The binder covers a mostly helical patch on its target, an HTH luxR-type domain-containing protein from Rhodobacterales. The patch mixes nonpolar side chains with threonines, a histidine and several charged groups. The binder is a helical miniprotein of 71 residues.

Target sequence: MLKADIDQLGVIANLLALYTAPPTPERPEGKVPLLYDFLTSRERDVLTALAKGMHNSEIAHELGITEVTVRMHTTGARKKMGATTRAQAIALALKRGLITV

Starting binder: SRTRRLIRDAIKYAEAGDKKGLIRTLESLDDVLENSDMDAAFNAFYQLSVALDAGDPDGIRTAVNKLKALL

Structure prediction before any mutation:
Amino acid sequence: MLKADIDQLGVIANLLALYTAPPTPERPEGKVPLLYDFLTSRERDVLTALAKGMHNSEIAHELGITEVTVRMHTTGARKKMGATTRAQAIALALKRGLITV
Amino acid sequence: SRTRRLIRDAIKYAEAGDKKGLIRTLESLDDVLENSDMDAAFNAFYQLSVALDAGDPDGIRTAVNKLKALL
Repeated sequence: MLKADIDQLGVIANLLALYTAPPTPERPEGKVPLLYDFLTSRERDVLTALAKGMHNSEIAHELGITEVTVRMHTTGARKKMGATTRAQAIALALKRGLITV
Repeated sequence: SRTRRLIRDAIKYAEAGDKKGLIRTLESLDDVLENSDMDAAFNAFYQLSVALDAGDPDGIRTAVNKLKALL
């Protein structure tokens, strides 16, 4: 398996979750987009850290990634959940049990 | 469009092996991320950012090829 294929596993997993996971009662509401994706583990890690009040630079240092990539994980999670703000994405993730603090 | 300009910049810097140029291109996505209707472009840049952090030249190539396909 090529390294490019490993980087694609996150995209494939999100697509498979769309097709295989049943919607929960709280997820099929009109505010959630049709793509009911599971967050990647990194996306959950970043949202959890944000929910604990960490700044992007602290998250980047703790996870060993750049701040740009922290923002990409945050935006990716926000788009998947149909949230318009970072705060809304965190609130939805907590409500749905996708992250805990 | 601004999205297409950023795609062309990323391709240019990747082919030149210019990691700093790629990082600057990714950093300038803040406005595009908030206003982009092109999920494919965002996903390709997202994949590129992850590959750069990992030092993964095959992952960079794959992400750049996806960006090229959007032009």

All structures and binding outcomes here are computed, and none is an experimental measurement. Each mutant is built from and compared with the template, the best design up to that point. Replacements are always in the binder.

## Mutant 1: Y46L

What happens when Y46L puts leucine in the third helix?

Result: The replacement is computed to be strongly unfavorable. Y46 hydrogen-bonds to target E43 and H73 and rests against M72 and H73. With leucine, no reliable binding pose emerges, probably because it offers neither a ring nor a hydroxyl.

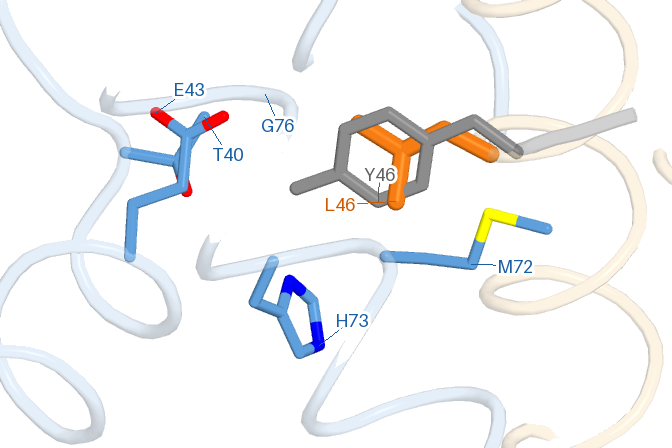
Y46L on the template's pose near target E43, M72 and H73, with the old side chain gray, the new one orange and target residues blue. Each close-up shows one of several predicted models, with close polar atoms joined by dashes; the description keeps to bonds found in a majority of the models.

## Mutant 2: G21S

How does the second helix take G21S?

Result: This mutant comes out far behind in the prediction, with no dependable placement on the target. G21 has no steady target contact, so the interface does not explain the loss. The added side chain may disturb the binder's own packing.

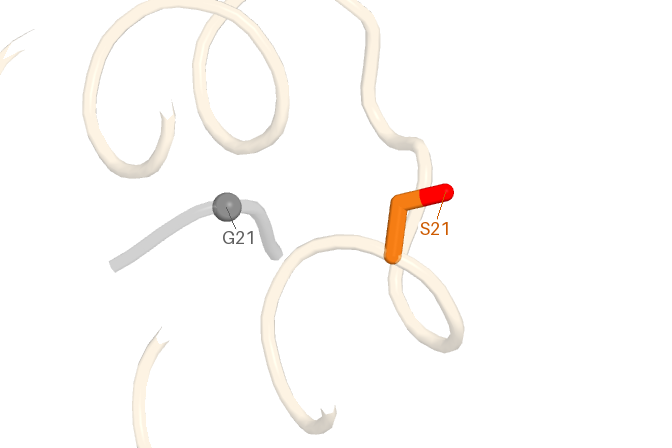
G21S on the template's pose, with no target residue close enough to draw.

## Mutant 3: A51G

Does A51G, which removes a methyl group from the third helix, matter?

Result: The calculation is essentially indifferent. Neither alanine nor glycine makes lasting contact with the target here, and the template stays.

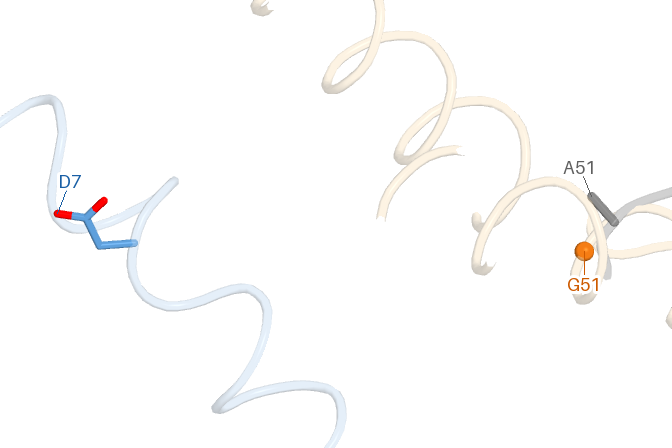
A51G, shown with target D7.

## Mutant 4: E27V

What does E27V do in the second helix?

Result: It is predicted to destabilize the complex severely. E27 lies against target V68, which might seem a natural partner for valine, yet the mutant's pose is uncertain. Valine branches at its beta carbon and may fit poorly in this helix.

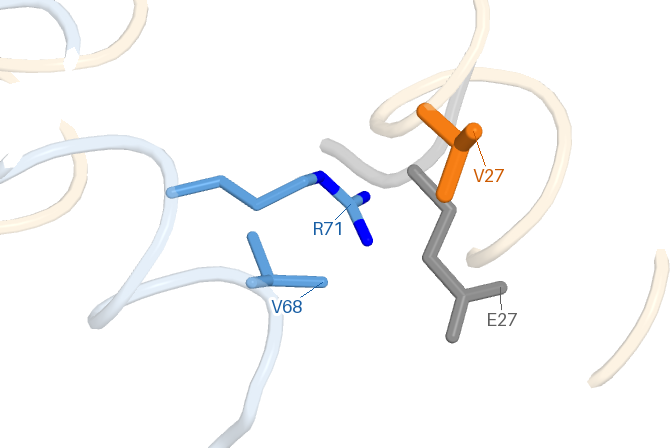
E27V on the template's pose, beside target V68 and R71.

## Mutant 5: S49T

How does S49T, an extra methyl group in the third helix, fare?

Result: The calculation strongly disfavors it. S49 hydrogen-bonds to target T69, with backbone as well as side-chain involvement. Threonine keeps a hydroxyl but yields no trustworthy pose, suggesting little room for a branched side chain.

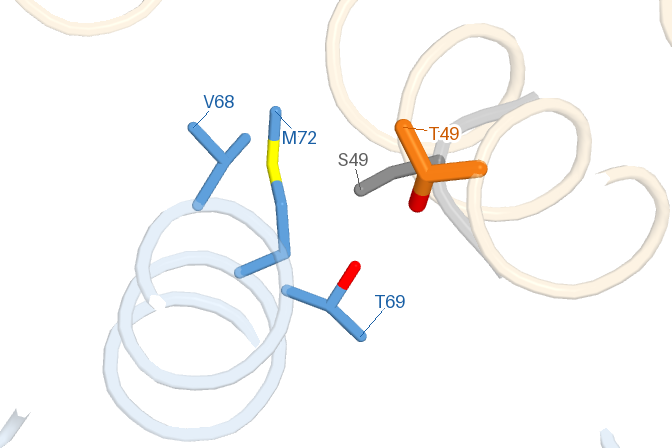
S49T on the template's pose, near target V68, T69 and M72.

## Mutant 6: Y46S+T62W

What follows from Y46S+T62W, in the third and fourth helices?

Result: The pair is computed to be highly unfavorable, and the binding arrangement becomes unclear. Serine is probably too short to replace the tyrosine's bonds to target E43 and H73. T62 has no steady target contact in this template, but harm from tryptophan cannot be excluded.

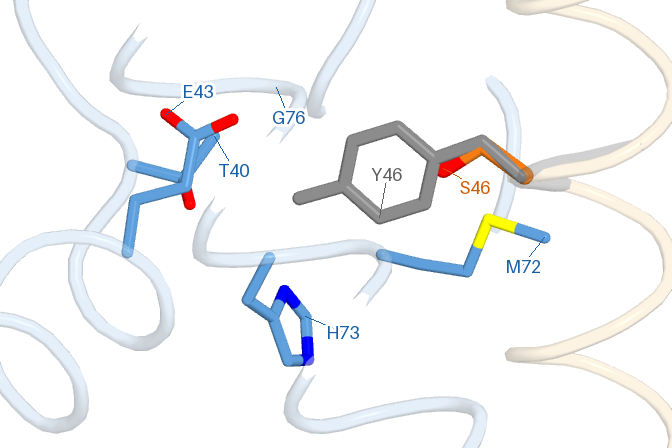
The Y46S replacement on the template's pose, with target E43, M72 and H73.

## Mutant 7: Y46R

How does Y46R, which introduces a long, positive side chain, compare?

Result: It falls far behind in the prediction. Arginine could in principle pair with target E43, but no credible pose is found. Together with leucine and serine, this suggests that the site needs tyrosine's combination of a flat ring and a polar tip.

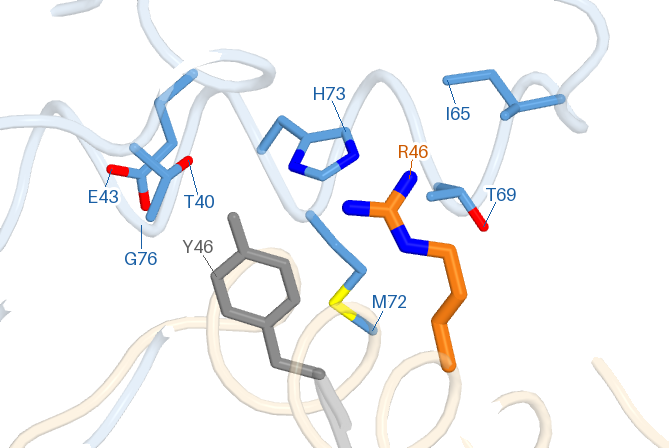
Y46R on the template's pose, among target E43, T69, M72 and H73.

## Mutant 8: D30Y

What comes of D30Y in the second helix?

Result: It is predicted to stabilize the complex greatly and becomes the template. D30 forms a salt bridge with target R71, whereas Y30 lies across R71, M72 and T75 and hydrogen-bonds to T75. The pose shifts: binder L29 leaves M72, while E34 and S36 gain backbone hydrogen bonds to target R78 and K79, respectively. Broader coverage of the target helix seems to outweigh the lost charge pair.

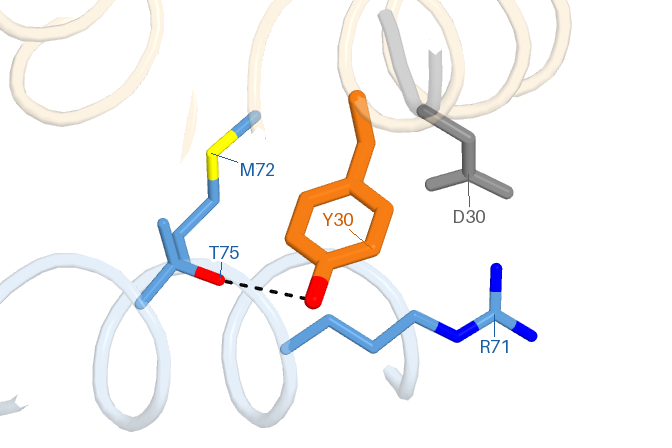
D30Y, shown with target R71, M72 and T75.

## Mutant 9: L52N+G55D

What is the effect of L52N+G55D, in the third helix and the following loop?

Result: The calculation favors the pair, and both are carried forward. Neither position holds a steady target contact before or after. Elsewhere, binder I23 now meets target T66, and Y46 settles against E43. The benefit appears indirect and cannot be assigned to either replacement alone.

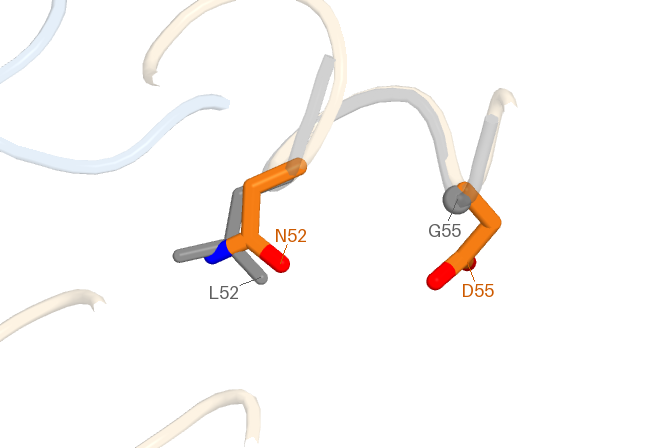
L52N+G55D, with no target residue near enough to be shown.

## Mutant 10: F45S

Where does F45S, removing a ring from the third helix, leave the design?

Result: The mutant comes out ahead in the prediction and is the new template. Phenylalanine and serine both merely graze target M72. Binder D53 loses its packing against T69 but keeps the hydrogen bond. These contacts do not account for the gain.

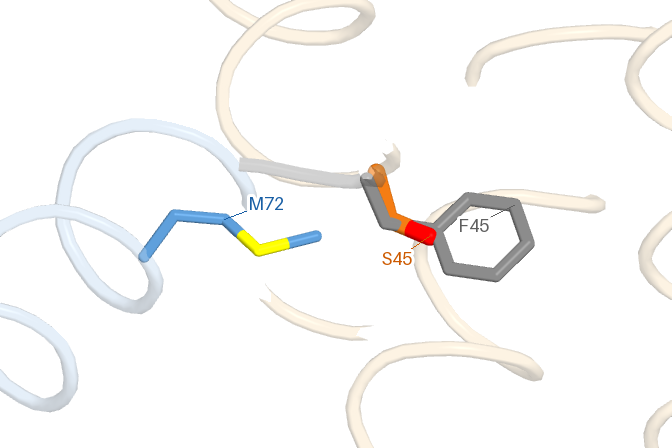
F45S beside target M72.

## Mutant 11: E34Y

What does E34Y change in the second helix?

Result: Predicted binding is about the same, so the template stands. E34 makes backbone hydrogen bonds with target R78 and K79, and Y34 keeps only the link to R78. Binder N35 also loses its bond to R78, at no evident net cost.

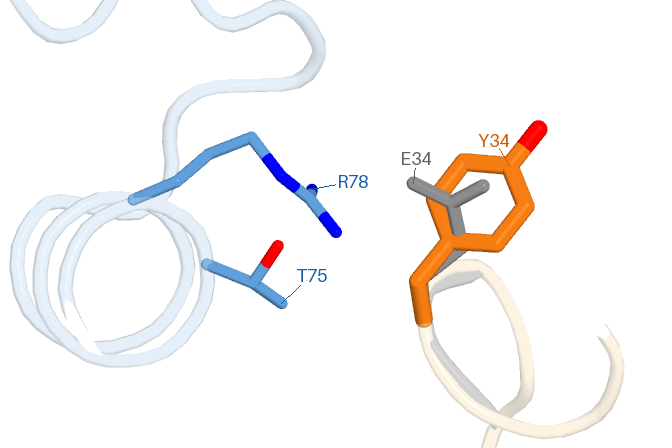
E34Y near target T75 and R78.

## Mutant 12: E34A+Q47E

How does E34A+Q47E, spanning the second and third helices, perform?

Result: The pair is computed to be neutral and is not kept. A34 preserves the backbone bonds to target R78 and K79, suggesting that the glutamate side chain is dispensable. Q47 rests against target K3, while E47 forms no lasting contact despite their opposite charges.

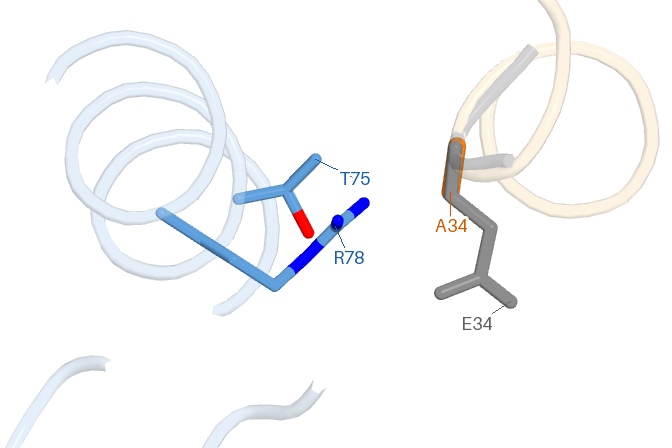
The E34A replacement, with target T75 and R78.

## Mutant 13: Q47E+V50L

What about Q47E+V50L, both in the third helix?

Result: The mutant draws level in the prediction, leaving the template unchanged. The contact with target K3 again disappears, and L50, like V50, only brushes T69 and H73. Binder S49 loses its backbone bond to T69. The longer leucine seems to find nothing more to grip.

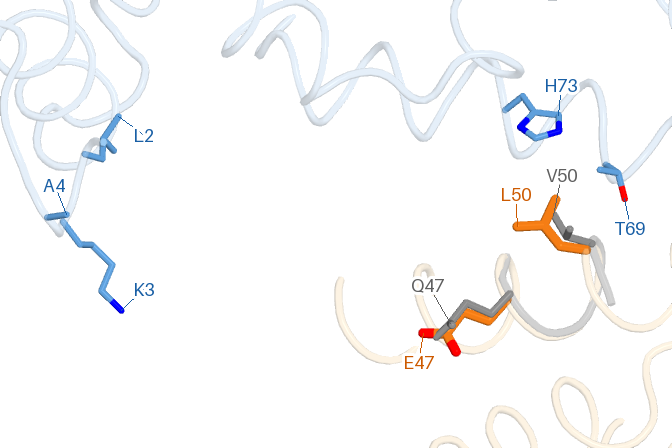
Q47E+V50L, shown with target K3, T69 and H73.

## Mutant 14: L26F+Y30F

How does the second helix respond to L26F+Y30F?

Result: The calculation disfavors this pair by a wide margin. F26 presses against target V68 and M72, which L26 only skims. F30 still covers R71, M72 and T75 but cannot hydrogen-bond to T75. Binder D31 gains a salt bridge to R71 and D53 regains packing against T69, while S49 loses its backbone bond to T69. The missing hydroxyl, the added bulk at position 26, or both could be responsible.

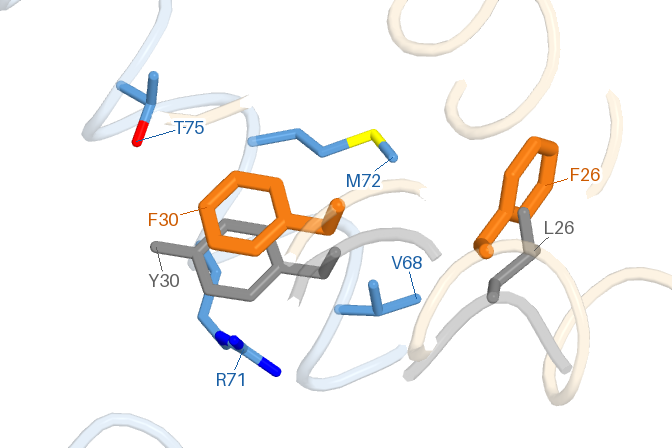
L26F+Y30F near target V68, R71, M72 and T75.

## Mutant 15: E27A

What happens when E27A shortens this second-helix side chain?

Result: Computed stability hardly moves, and E27 is retained. Alanine makes only glancing contact with target V68, so the glutamate's packing appears to add little. Valine's setback, though seen on an earlier template, therefore more likely reflects its shape than the loss of glutamate.

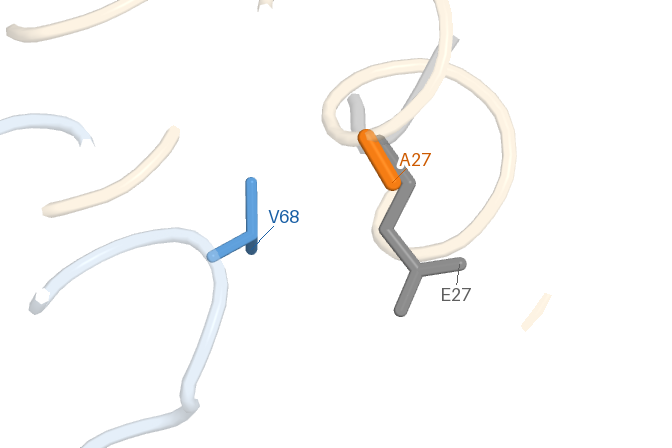
E27A beside target V68.

## Mutant 16: D53F

What does D53F bring to the third helix?

Result: It is predicted to destabilize the complex sharply. D53 nestles against target I65 and T66, hydrogen-bonding to the T66 backbone and to the side chains of T66 and T69. Phenylalanine can make none of these bonds, which probably explains why no well-defined pose remains.

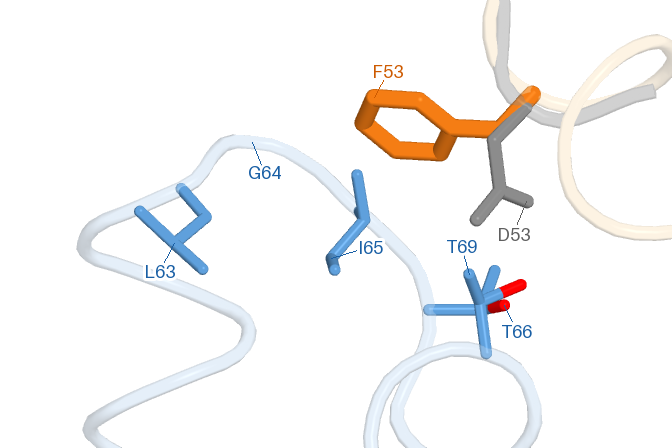
D53F on the template's pose, near target I65, T66 and T69.

## Mutant 17: E27Q

Does E27Q, exchanging an acid for an amide, make a difference?

Result: The calculation rates it about even with the template, which stays. Q27 keeps the contact with target V68 and adds a hydrogen bond to R71. As with alanine, the negative charge seems unnecessary here.

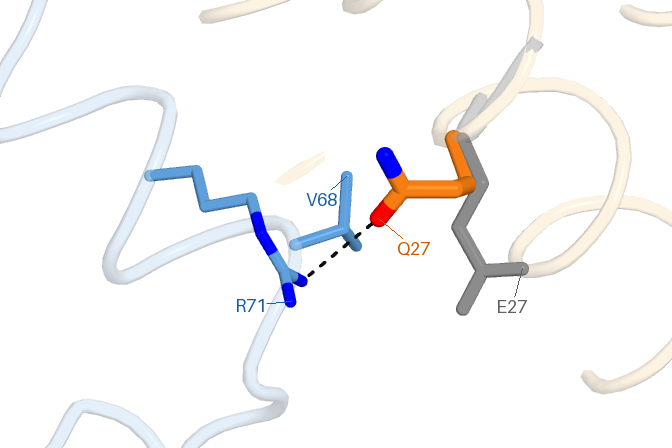
E27Q with target V68 and R71.

## Mutant 18: E34D

How does E34D, a shorter acid in the second helix, fare?

Result: It comes out neither ahead nor behind in the prediction and is not adopted. D34 keeps the backbone bonds to target R78 and K79, adding a hydrogen bond to T75 and a salt bridge to R78. Binder N35 loses its bond to R78, so the changes may offset each other.

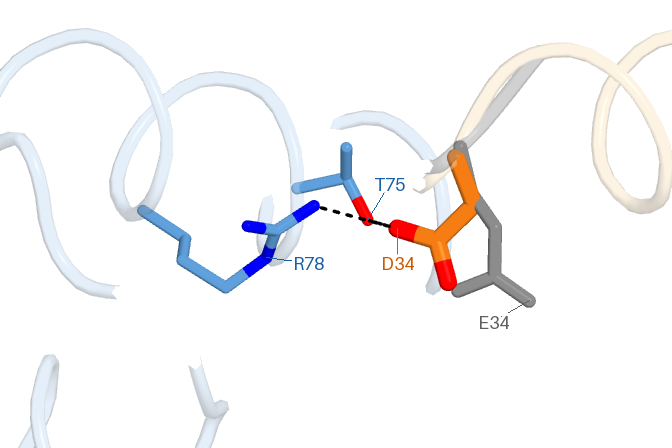
E34D near target T75 and R78.

## What the target asks of a binder

The best design is mutant 10, carrying D30Y+F45S+L52N+G55D. It comes out far ahead of the starting binder in the prediction, and its interface is modelled with confidence.

Final binder: SRTRRLIRDAIKYAEAGDKKGLIRTLESLYDVLENSDMDAAFNASYQLSVANDADDPDGIRTAVNKLKALL

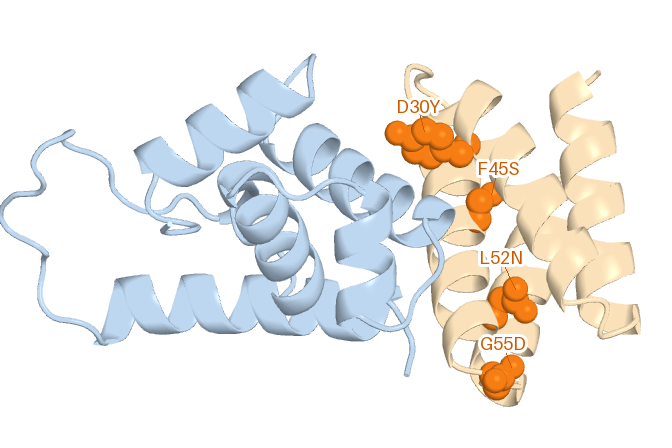
The final complex, with the target pale blue, the binder pale orange and the side chains that differ from the start as orange spheres.

The predictions favor aromatic coverage around target M72, anchored by hydrogen bonds. Binder Y30 spans R71, M72 and T75 and bonds to T75, while Y46 lies against M72, H73 and G76 and bonds to E43 and H73. Binder F42 also covers M72, T75, G76 and K79, though it is never replaced and its importance is untested.

Around target T66 and T69, the calculation prefers compact polar side chains: serine at binder position 49 and aspartate at 53. Near target R78 and K79, binder position 34 works through backbone bonds and tolerates varied side chains, with N35, S36 and D39 adding polar contacts. Position 27 accepts glutamate, glutamine or alanine. The computed gains from F45S and L52N+G55D show that positions with little or no target contact also matter.

The predictions argue against replacing Y46, putting beta-branched residues at 27 or 49, placing phenylalanine at 53, enlarging G21, or combining L26F with Y30F. Extra polar contacts at 27 or 34 bring no computed gain, so the preferred design keeps its tyrosines and its close polar fit to the target's threonines.